The starting design is a 77-residue minibinder that does not settle into any reliable pose on its target, a bacterial toxin of the BrnT family.

Target: MSVPTTPEFEWDATKARENLKKHGVAFEEALTVFADPLARIFDDPDHSENEQRELIVGHSAQQRLLVVSFTERQPRTRIISAREATTLERRDYEENGPKTTA

Starting binder: QRRKYFVIEFSPRKYYFYEDGEIDEEFAEALKRRNPGRLERYKRLMLRYFRSMGASDEEIEKAAEYLRRIIDYIESR

All structures and effects on binding described here come from computation, not experiment. Each round makes substitutions in the best design so far and is compared with it.

What does p.Arg33Leu/p.Tyr42Phe/p.Arg48Trp do, at helical binder positions with no established contacts? Predicted affinity falls, and the starting design stays. The variant also lacks a dependable pose, so contacts cannot explain the decline.

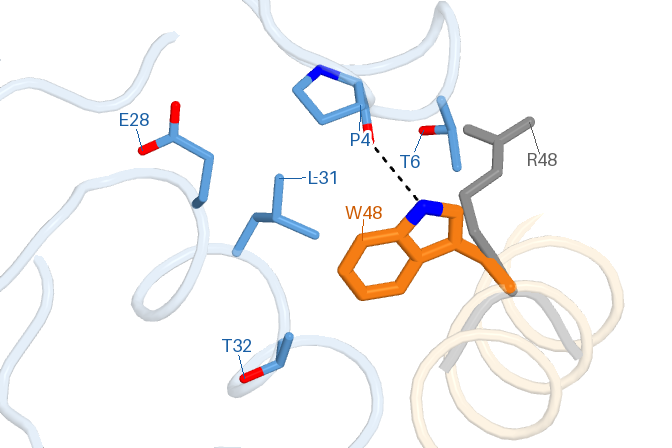
Binder p.Arg48Trp near target Thr6, Leu31 and Thr32, with the old binder laid onto the new pose, the old side chain gray, the new one orange and target residues blue. These views use one predicted model apiece and draw its polar contacts as dashes; a bond that most other predictions lack is treated as absent in the text.

How does p.Phe27Tyr/p.Ser52Gln fare, in the first and second helices of the same unplaced binder? Predicted affinity rises sharply, and both substitutions are carried forward. A defined pose appears: Tyr27 rests on target Pro37, while Gln52 lies against target Thr6, Glu8 and Phe9, hydrogen-bonding to Thr6 and the Glu8 backbone. The added polar groups may help anchor the binder, though neither is tested alone.

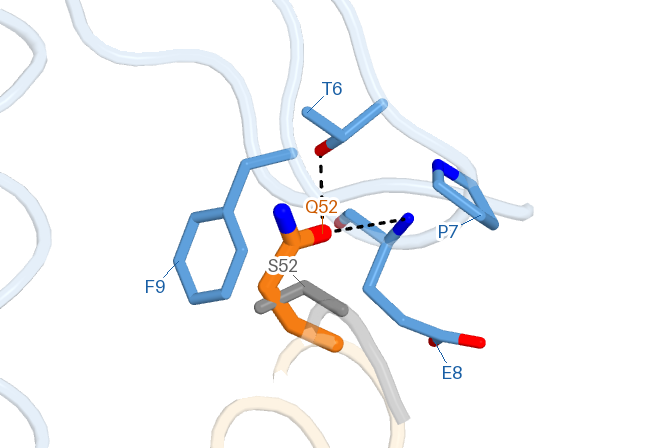
Binder p.Ser52Gln beside target Thr6, Glu8 and Phe9.

What follows from p.Pro12Ala/p.Arg13Glu/p.Arg48Asp? Binder Pro12 touches target Ala61, Arg13 meets target Ala35, Asp36 and the His59 backbone, and Arg48 forms salt bridges with target Glu8 and Glu72. Computed binding goes down, and the variant is dropped. Ala12 and Glu13 hold no lasting contacts, and Asp48 sits near the like charge of target Glu8. This acidic surface probably disfavors added carboxylates.

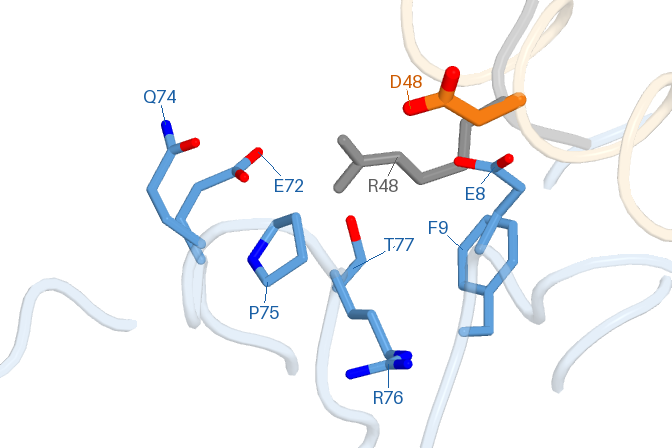
Binder p.Arg48Asp with target Glu8, Phe9, Glu72 and Thr77.

What about p.Ile23Val/p.Tyr42Phe, where binder Ile23 is out of contact and Tyr42 only grazes target Pro37 and Ile41? The variant is predicted to bind more tightly and becomes the best design so far. Val23 stays off the interface, while Phe42 packs against both target residues. A ring without a hydroxyl plausibly suits this nonpolar patch, although the same substitution did not rescue the unplaced binder in the first round.

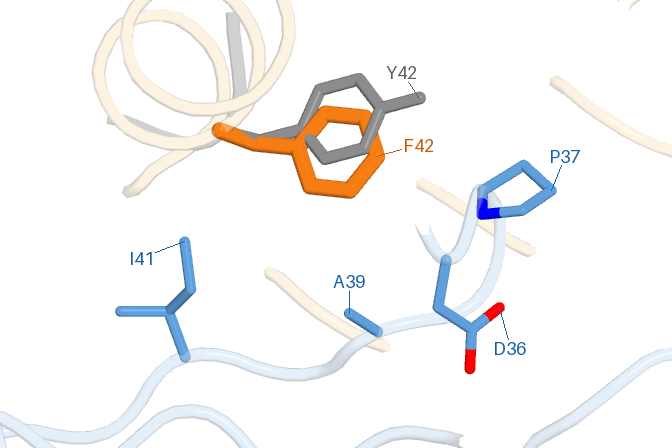
Binder p.Tyr42Phe near target Pro37, Ala39 and Ile41.

How does the binder respond to p.Asn35Met/p.Met53Leu? Its loop residue Asn35 hydrogen-bonds to the backbone of target Ala39 and Ile41, while Met53 has no regular partner. Predicted affinity decreases greatly, so neither is kept. The pose becomes uncertain, perhaps because methionine cannot replace the hydrogen bonds of the asparagine amide.

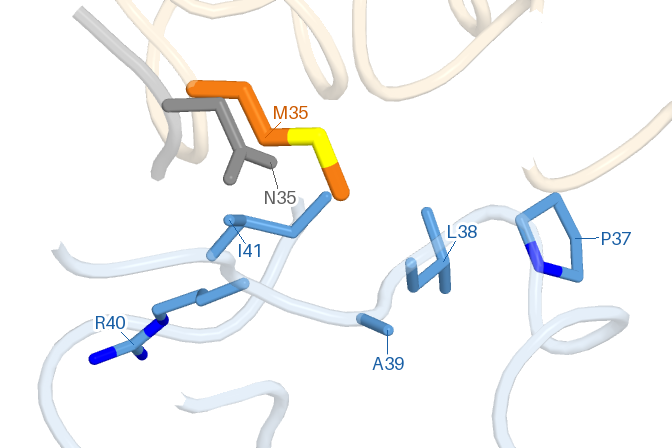
Binder p.Asn35Met beside target Ala39, Arg40 and Ile41.

What is the effect of p.Lys14Arg/p.Tyr15Leu/p.Ala55Val? Of these binder residues, only Tyr15, in the second strand, engages the target, packing on Ala35 and bonding to its backbone. The set is predicted to be damaging and is discarded. Leu15 touches target Pro37 instead, and binder Arg13 loses its bonds to target Thr32 and Ala35 while gaining a salt bridge with Asp36. The loss of backbone bonds may be the cost.

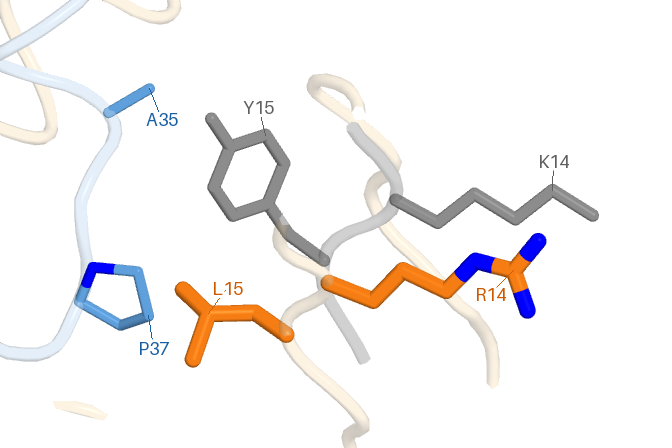
Binder p.Tyr15Leu/p.Lys14Arg near target Ala35 and Pro37.

Where does p.Leu45Arg/p.Arg48Lys lead, given that binder Leu45 lies on target Phe34 and Phe70, and Arg48 pairs with target Glu8 and Glu72? Computed binding goes down steeply, and the design stays as it was. Arg45 gains salt bridges with target Glu54 and Glu72, while Lys48 keeps the bridge to Glu72 but not Glu8. Placing a charge against aromatic rings likely costs more than the new pairs return.

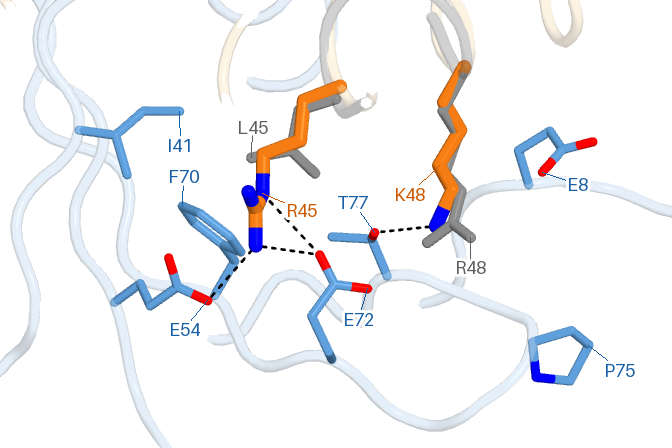
Binder p.Leu45Arg/p.Arg48Lys with target Glu8, Glu54, Phe70 and Glu72.

What happens with p.Glu26Val/p.Arg34Val/p.Met46Leu? Binder Glu26 brushes target Pro98, Arg34 bonds to the backbone of target Leu38, Tyr93 and Asn96, and Met46 covers target Ala35 and Pro37. The set is predicted to be tolerated, with no real gain, and is not adopted. Val26 makes no contact, and Leu46 retains target Ala35. Val34 keeps its packing on target Leu38 and a main-chain bond to Arg40, suggesting that the long arginine side chain is dispensable.

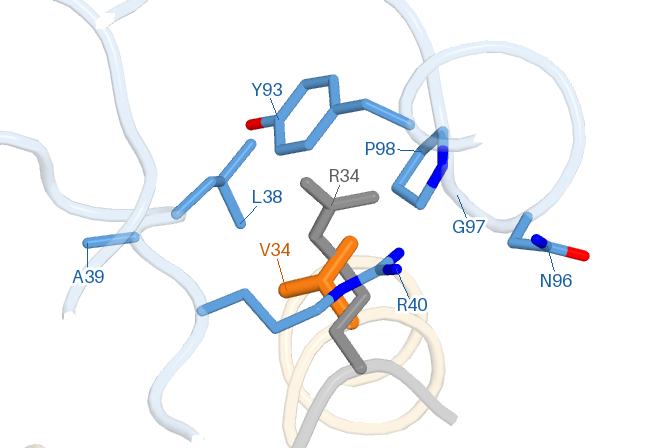
Binder p.Arg34Val with target Leu38, Arg40, Tyr93 and Asn96.

How does p.Arg2Asn/p.Arg48Ala compare? Binder Arg2 makes no contact, whereas Arg48 has its salt bridges and hydrogen bonds to target Pro75 and Thr77. Predicted affinity hardly moves, and the arginines stay. Ala48 keeps only the packing on target Glu8 and Phe9. The polar network apparently adds little net benefit, which points toward Arg45 as the cause of the earlier steep drop.

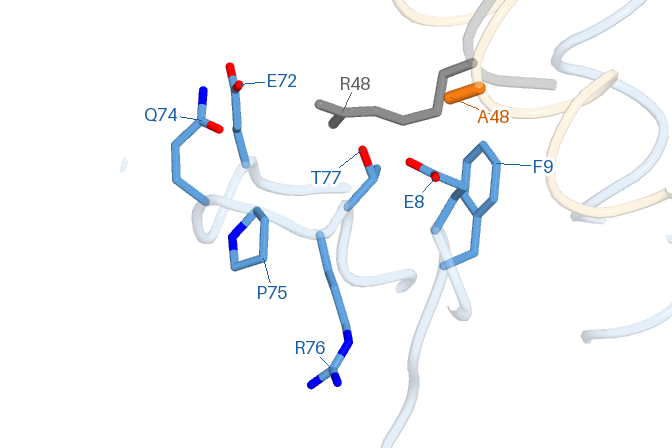
Binder p.Arg48Ala with target Glu8, Phe9, Glu72, Pro75 and Thr77.

What comes of p.Arg13Ile/p.Arg33His? Binder Arg13 bonds to the backbone of target Thr32, Ala35, His59 and Ser60, while Arg33 skims target Arg40 and the stretch from Asn96 to Pro98. The variant is predicted to bind far more weakly and is set aside. Neither new residue holds a contact, and binder Pro12 leaves target Ala61. Isoleucine's side chain donates no hydrogen bonds, making position 13 the likelier cause.

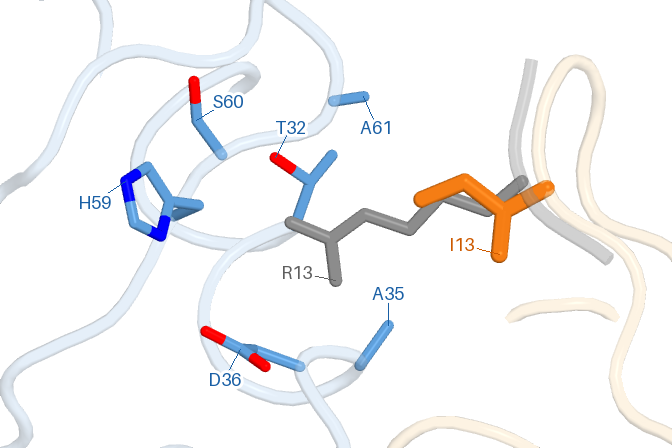
Binder p.Arg13Ile with target Thr32, Ala35, His59 and Ser60.

And p.Arg33Gln/p.Asn35Phe, which replaces the lightly touching Arg33 and the asparagine bonded to target Ala39 and Ile41? Predicted affinity falls a long way, and the pair is rejected. No reliable pose remains. Like methionine, phenylalanine has no polar group to offer the target backbone, a probable reason.

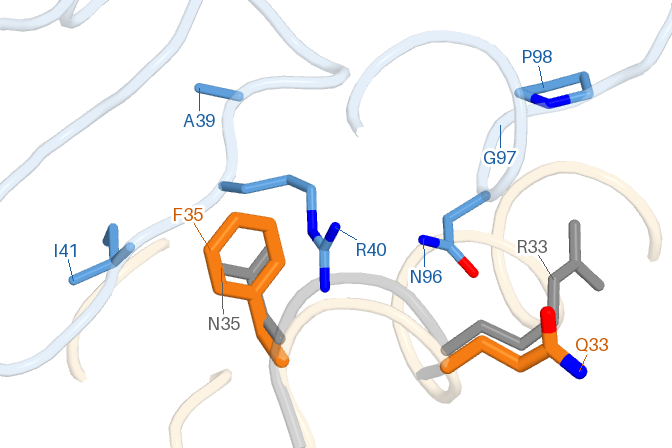
Binder p.Asn35Phe/p.Arg33Gln laid onto the earlier design's pose, near target Ala39, Ile41 and Asn96.

What does p.Pro12Asn/p.Asn35His bring, changing the binder's contact with target Ala61 and the same backbone-bonded asparagine? Computed binding goes down heavily, and neither is retained. Asn12 only brushes Ala61. His35 bonds to target Ala39 and packs on Arg40 and Ile41, but loses the bond to Ile41. Polarity alone seems insufficient here, although losing the proline may contribute.

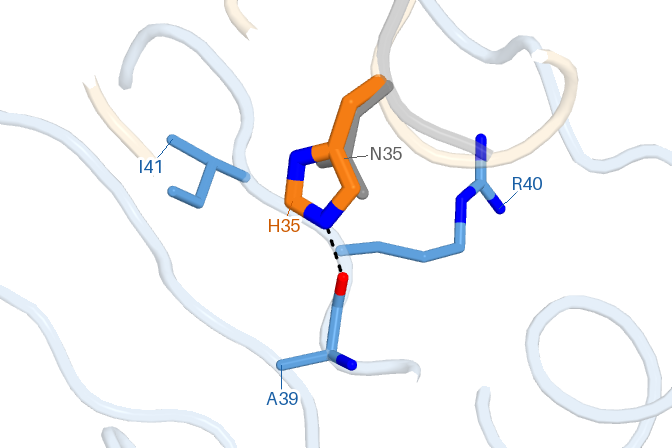
Binder p.Asn35His beside target Ala39, Arg40 and Ile41.

How does p.Arg38Lys/p.Arg41Leu/p.Lys62Arg turn out? Binder Arg38 touches target Ile41 and pairs with Asp43, binder Arg41 pairs with target Glu54, and Lys62 is out of contact. Predicted affinity increases, and all three are carried forward. Lys38 now bridges target Asp43 and Glu54, while Leu41 packs against target Ile41, Glu54, Phe70 and Glu72. Arg62 touches nothing. The gain plausibly comes from covering nonpolar surface while keeping Glu54 paired.

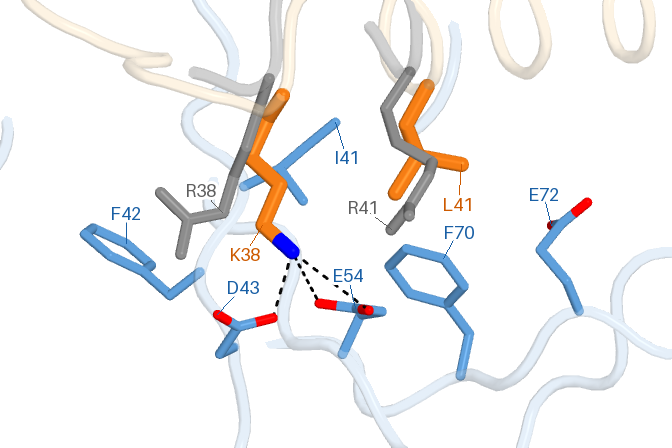
Binder p.Arg38Lys/p.Arg41Leu with target Ile41, Asp43, Glu54 and Phe70.

What results from p.Leu41Arg/p.Met46Trp/p.Gln52Asp? Binder Leu41 has the packing just described, Met46 rests on target Pro37, and Gln52 bonds to the target Glu8 backbone. The combination is predicted to be severely damaging and is not kept. Arg41 pairs with target Glu54 and Glu72 but leaves Ile41 and Phe70, and Trp46 shifts to target Ala35. Asp52 keeps the backbone bond and adds one to target Thr6, but brings negative charge beside Glu8. Lost packing, added bulk and repulsion could each contribute.

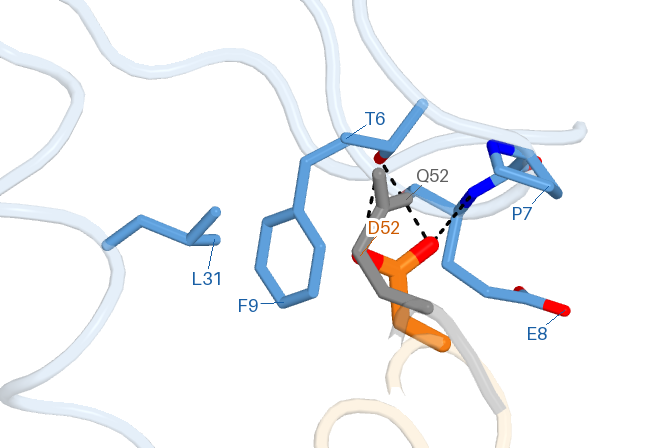
Binder p.Gln52Asp beside target Thr6, Glu8 and Phe9.

What of p.Glu22Tyr/p.Arg48Ala, where binder Glu22 has no partner and Arg48 still bridges target Glu8 and Glu72? Computed binding stays about level, and the best design so far stands. Tyr22 makes no contact, and Ala48 again only packs on target Glu8 and Phe9, supporting the inference that these salt bridges are optional.

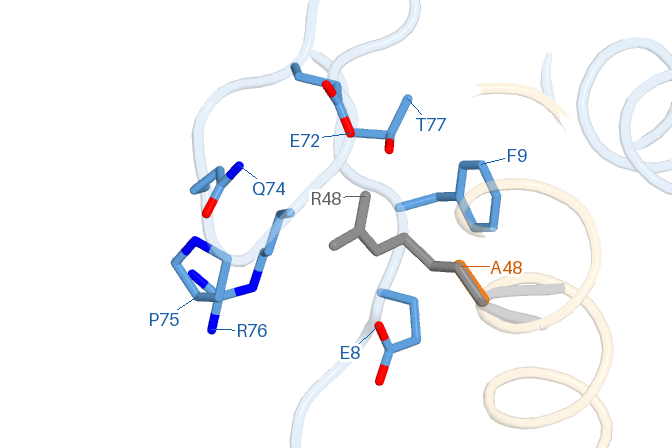
Binder p.Arg48Ala with target Glu8, Phe9, Glu72 and Gln74.

How does p.Lys38Arg/p.Arg51Pro perform, when binder Lys38 pairs with target Asp43 and Glu54, and Arg51 with target Glu8? Predicted affinity decreases sharply, so both are dropped. Arg38 preserves the lysine's contacts, but Pro51 has none, and binder Leu41 and Leu45 lose some packing. Proline probably distorts the second helix, since the Arg51 salt bridge vanished with little predicted effect alongside p.Arg2Asn/p.Arg48Ala.

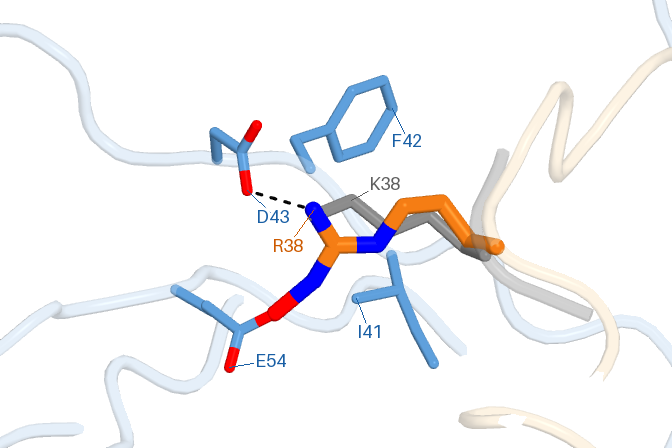
Binder p.Lys38Arg with target Ile41, Asp43 and Glu54.

What does p.Arg13Phe/p.Leu41Ile/p.Leu45Phe change? Binder Arg13 bonds to the backbone of target Thr32 and His59, and both leucines pack around target Phe70. The variant is predicted to bind much more weakly and is discarded. Phe13 touches target Ala35, Ser60 and Ala61 without hydrogen bonds, binder Ile41 reaches only target Ile41, and Phe45 keeps the leucine's partners. The lost bonds and the shorter reach of isoleucine are both plausible causes.

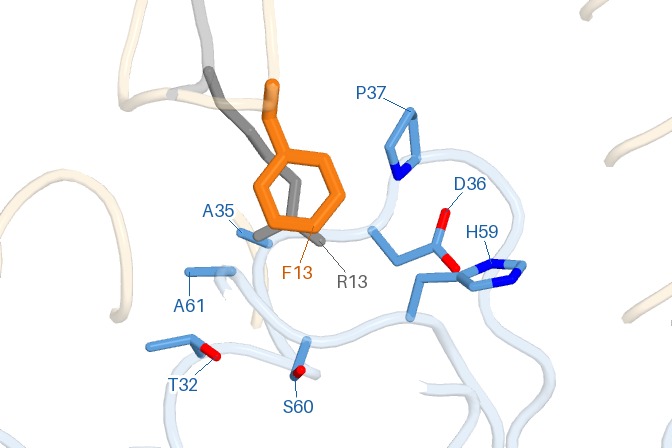
Binder p.Arg13Phe with target Thr32, Ala35, His59 and Ala61.

The best design overall carries p.Ile23Val/p.Phe27Tyr/p.Arg38Lys/p.Arg41Leu/p.Tyr42Phe/p.Ser52Gln/p.Lys62Arg. It has a confidently modelled interface and is predicted to bind far more tightly than the start.

Final binder: QRRKYFVIEFSPRKYYFYEDGEVDEEYAEALKRRNPGKLELFKRLMLRYFRQMGASDEEIERAAEYLRRIIDYIESR

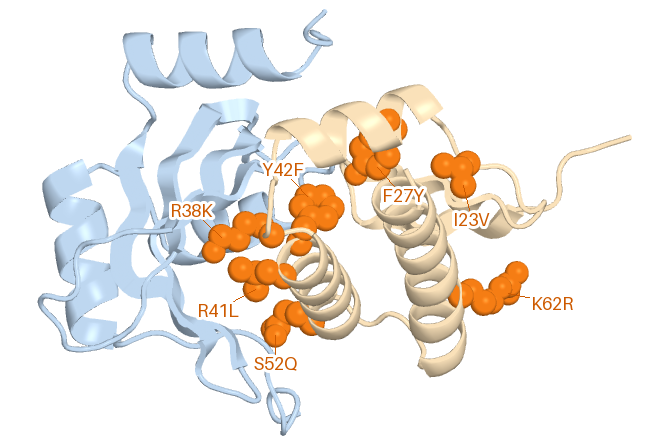
The final complex, with the target pale blue, the binder pale orange and side chains that differ from the start as orange spheres.

For this target, the predictions favor a nonpolar helical face bordered by hydrogen bonds to the target backbone, though the roles are inferred from grouped substitutions. Binder Leu41, Phe42 and Leu45 cover target Phe34, Pro37, Ile41 and Phe70. Around them, the favored binder residues are Asn35 for the backbone of target Ala39 and Ile41, Arg13 for that of Thr32 and His59, Tyr15 for Ala35, Tyr27 for Pro37 and Gln52 for Glu8. Binder Lys38 supplies positive charge to target Asp43 and Glu54. Despite their extensive contacts, binder Arg34 and Arg48 can give way to valine and alanine, respectively, with little predicted change. The predictions argue against replacing binder Asn35 or Arg13, putting charge at positions 41 or 45, placing acids near target Glu8, and introducing proline into the second helix.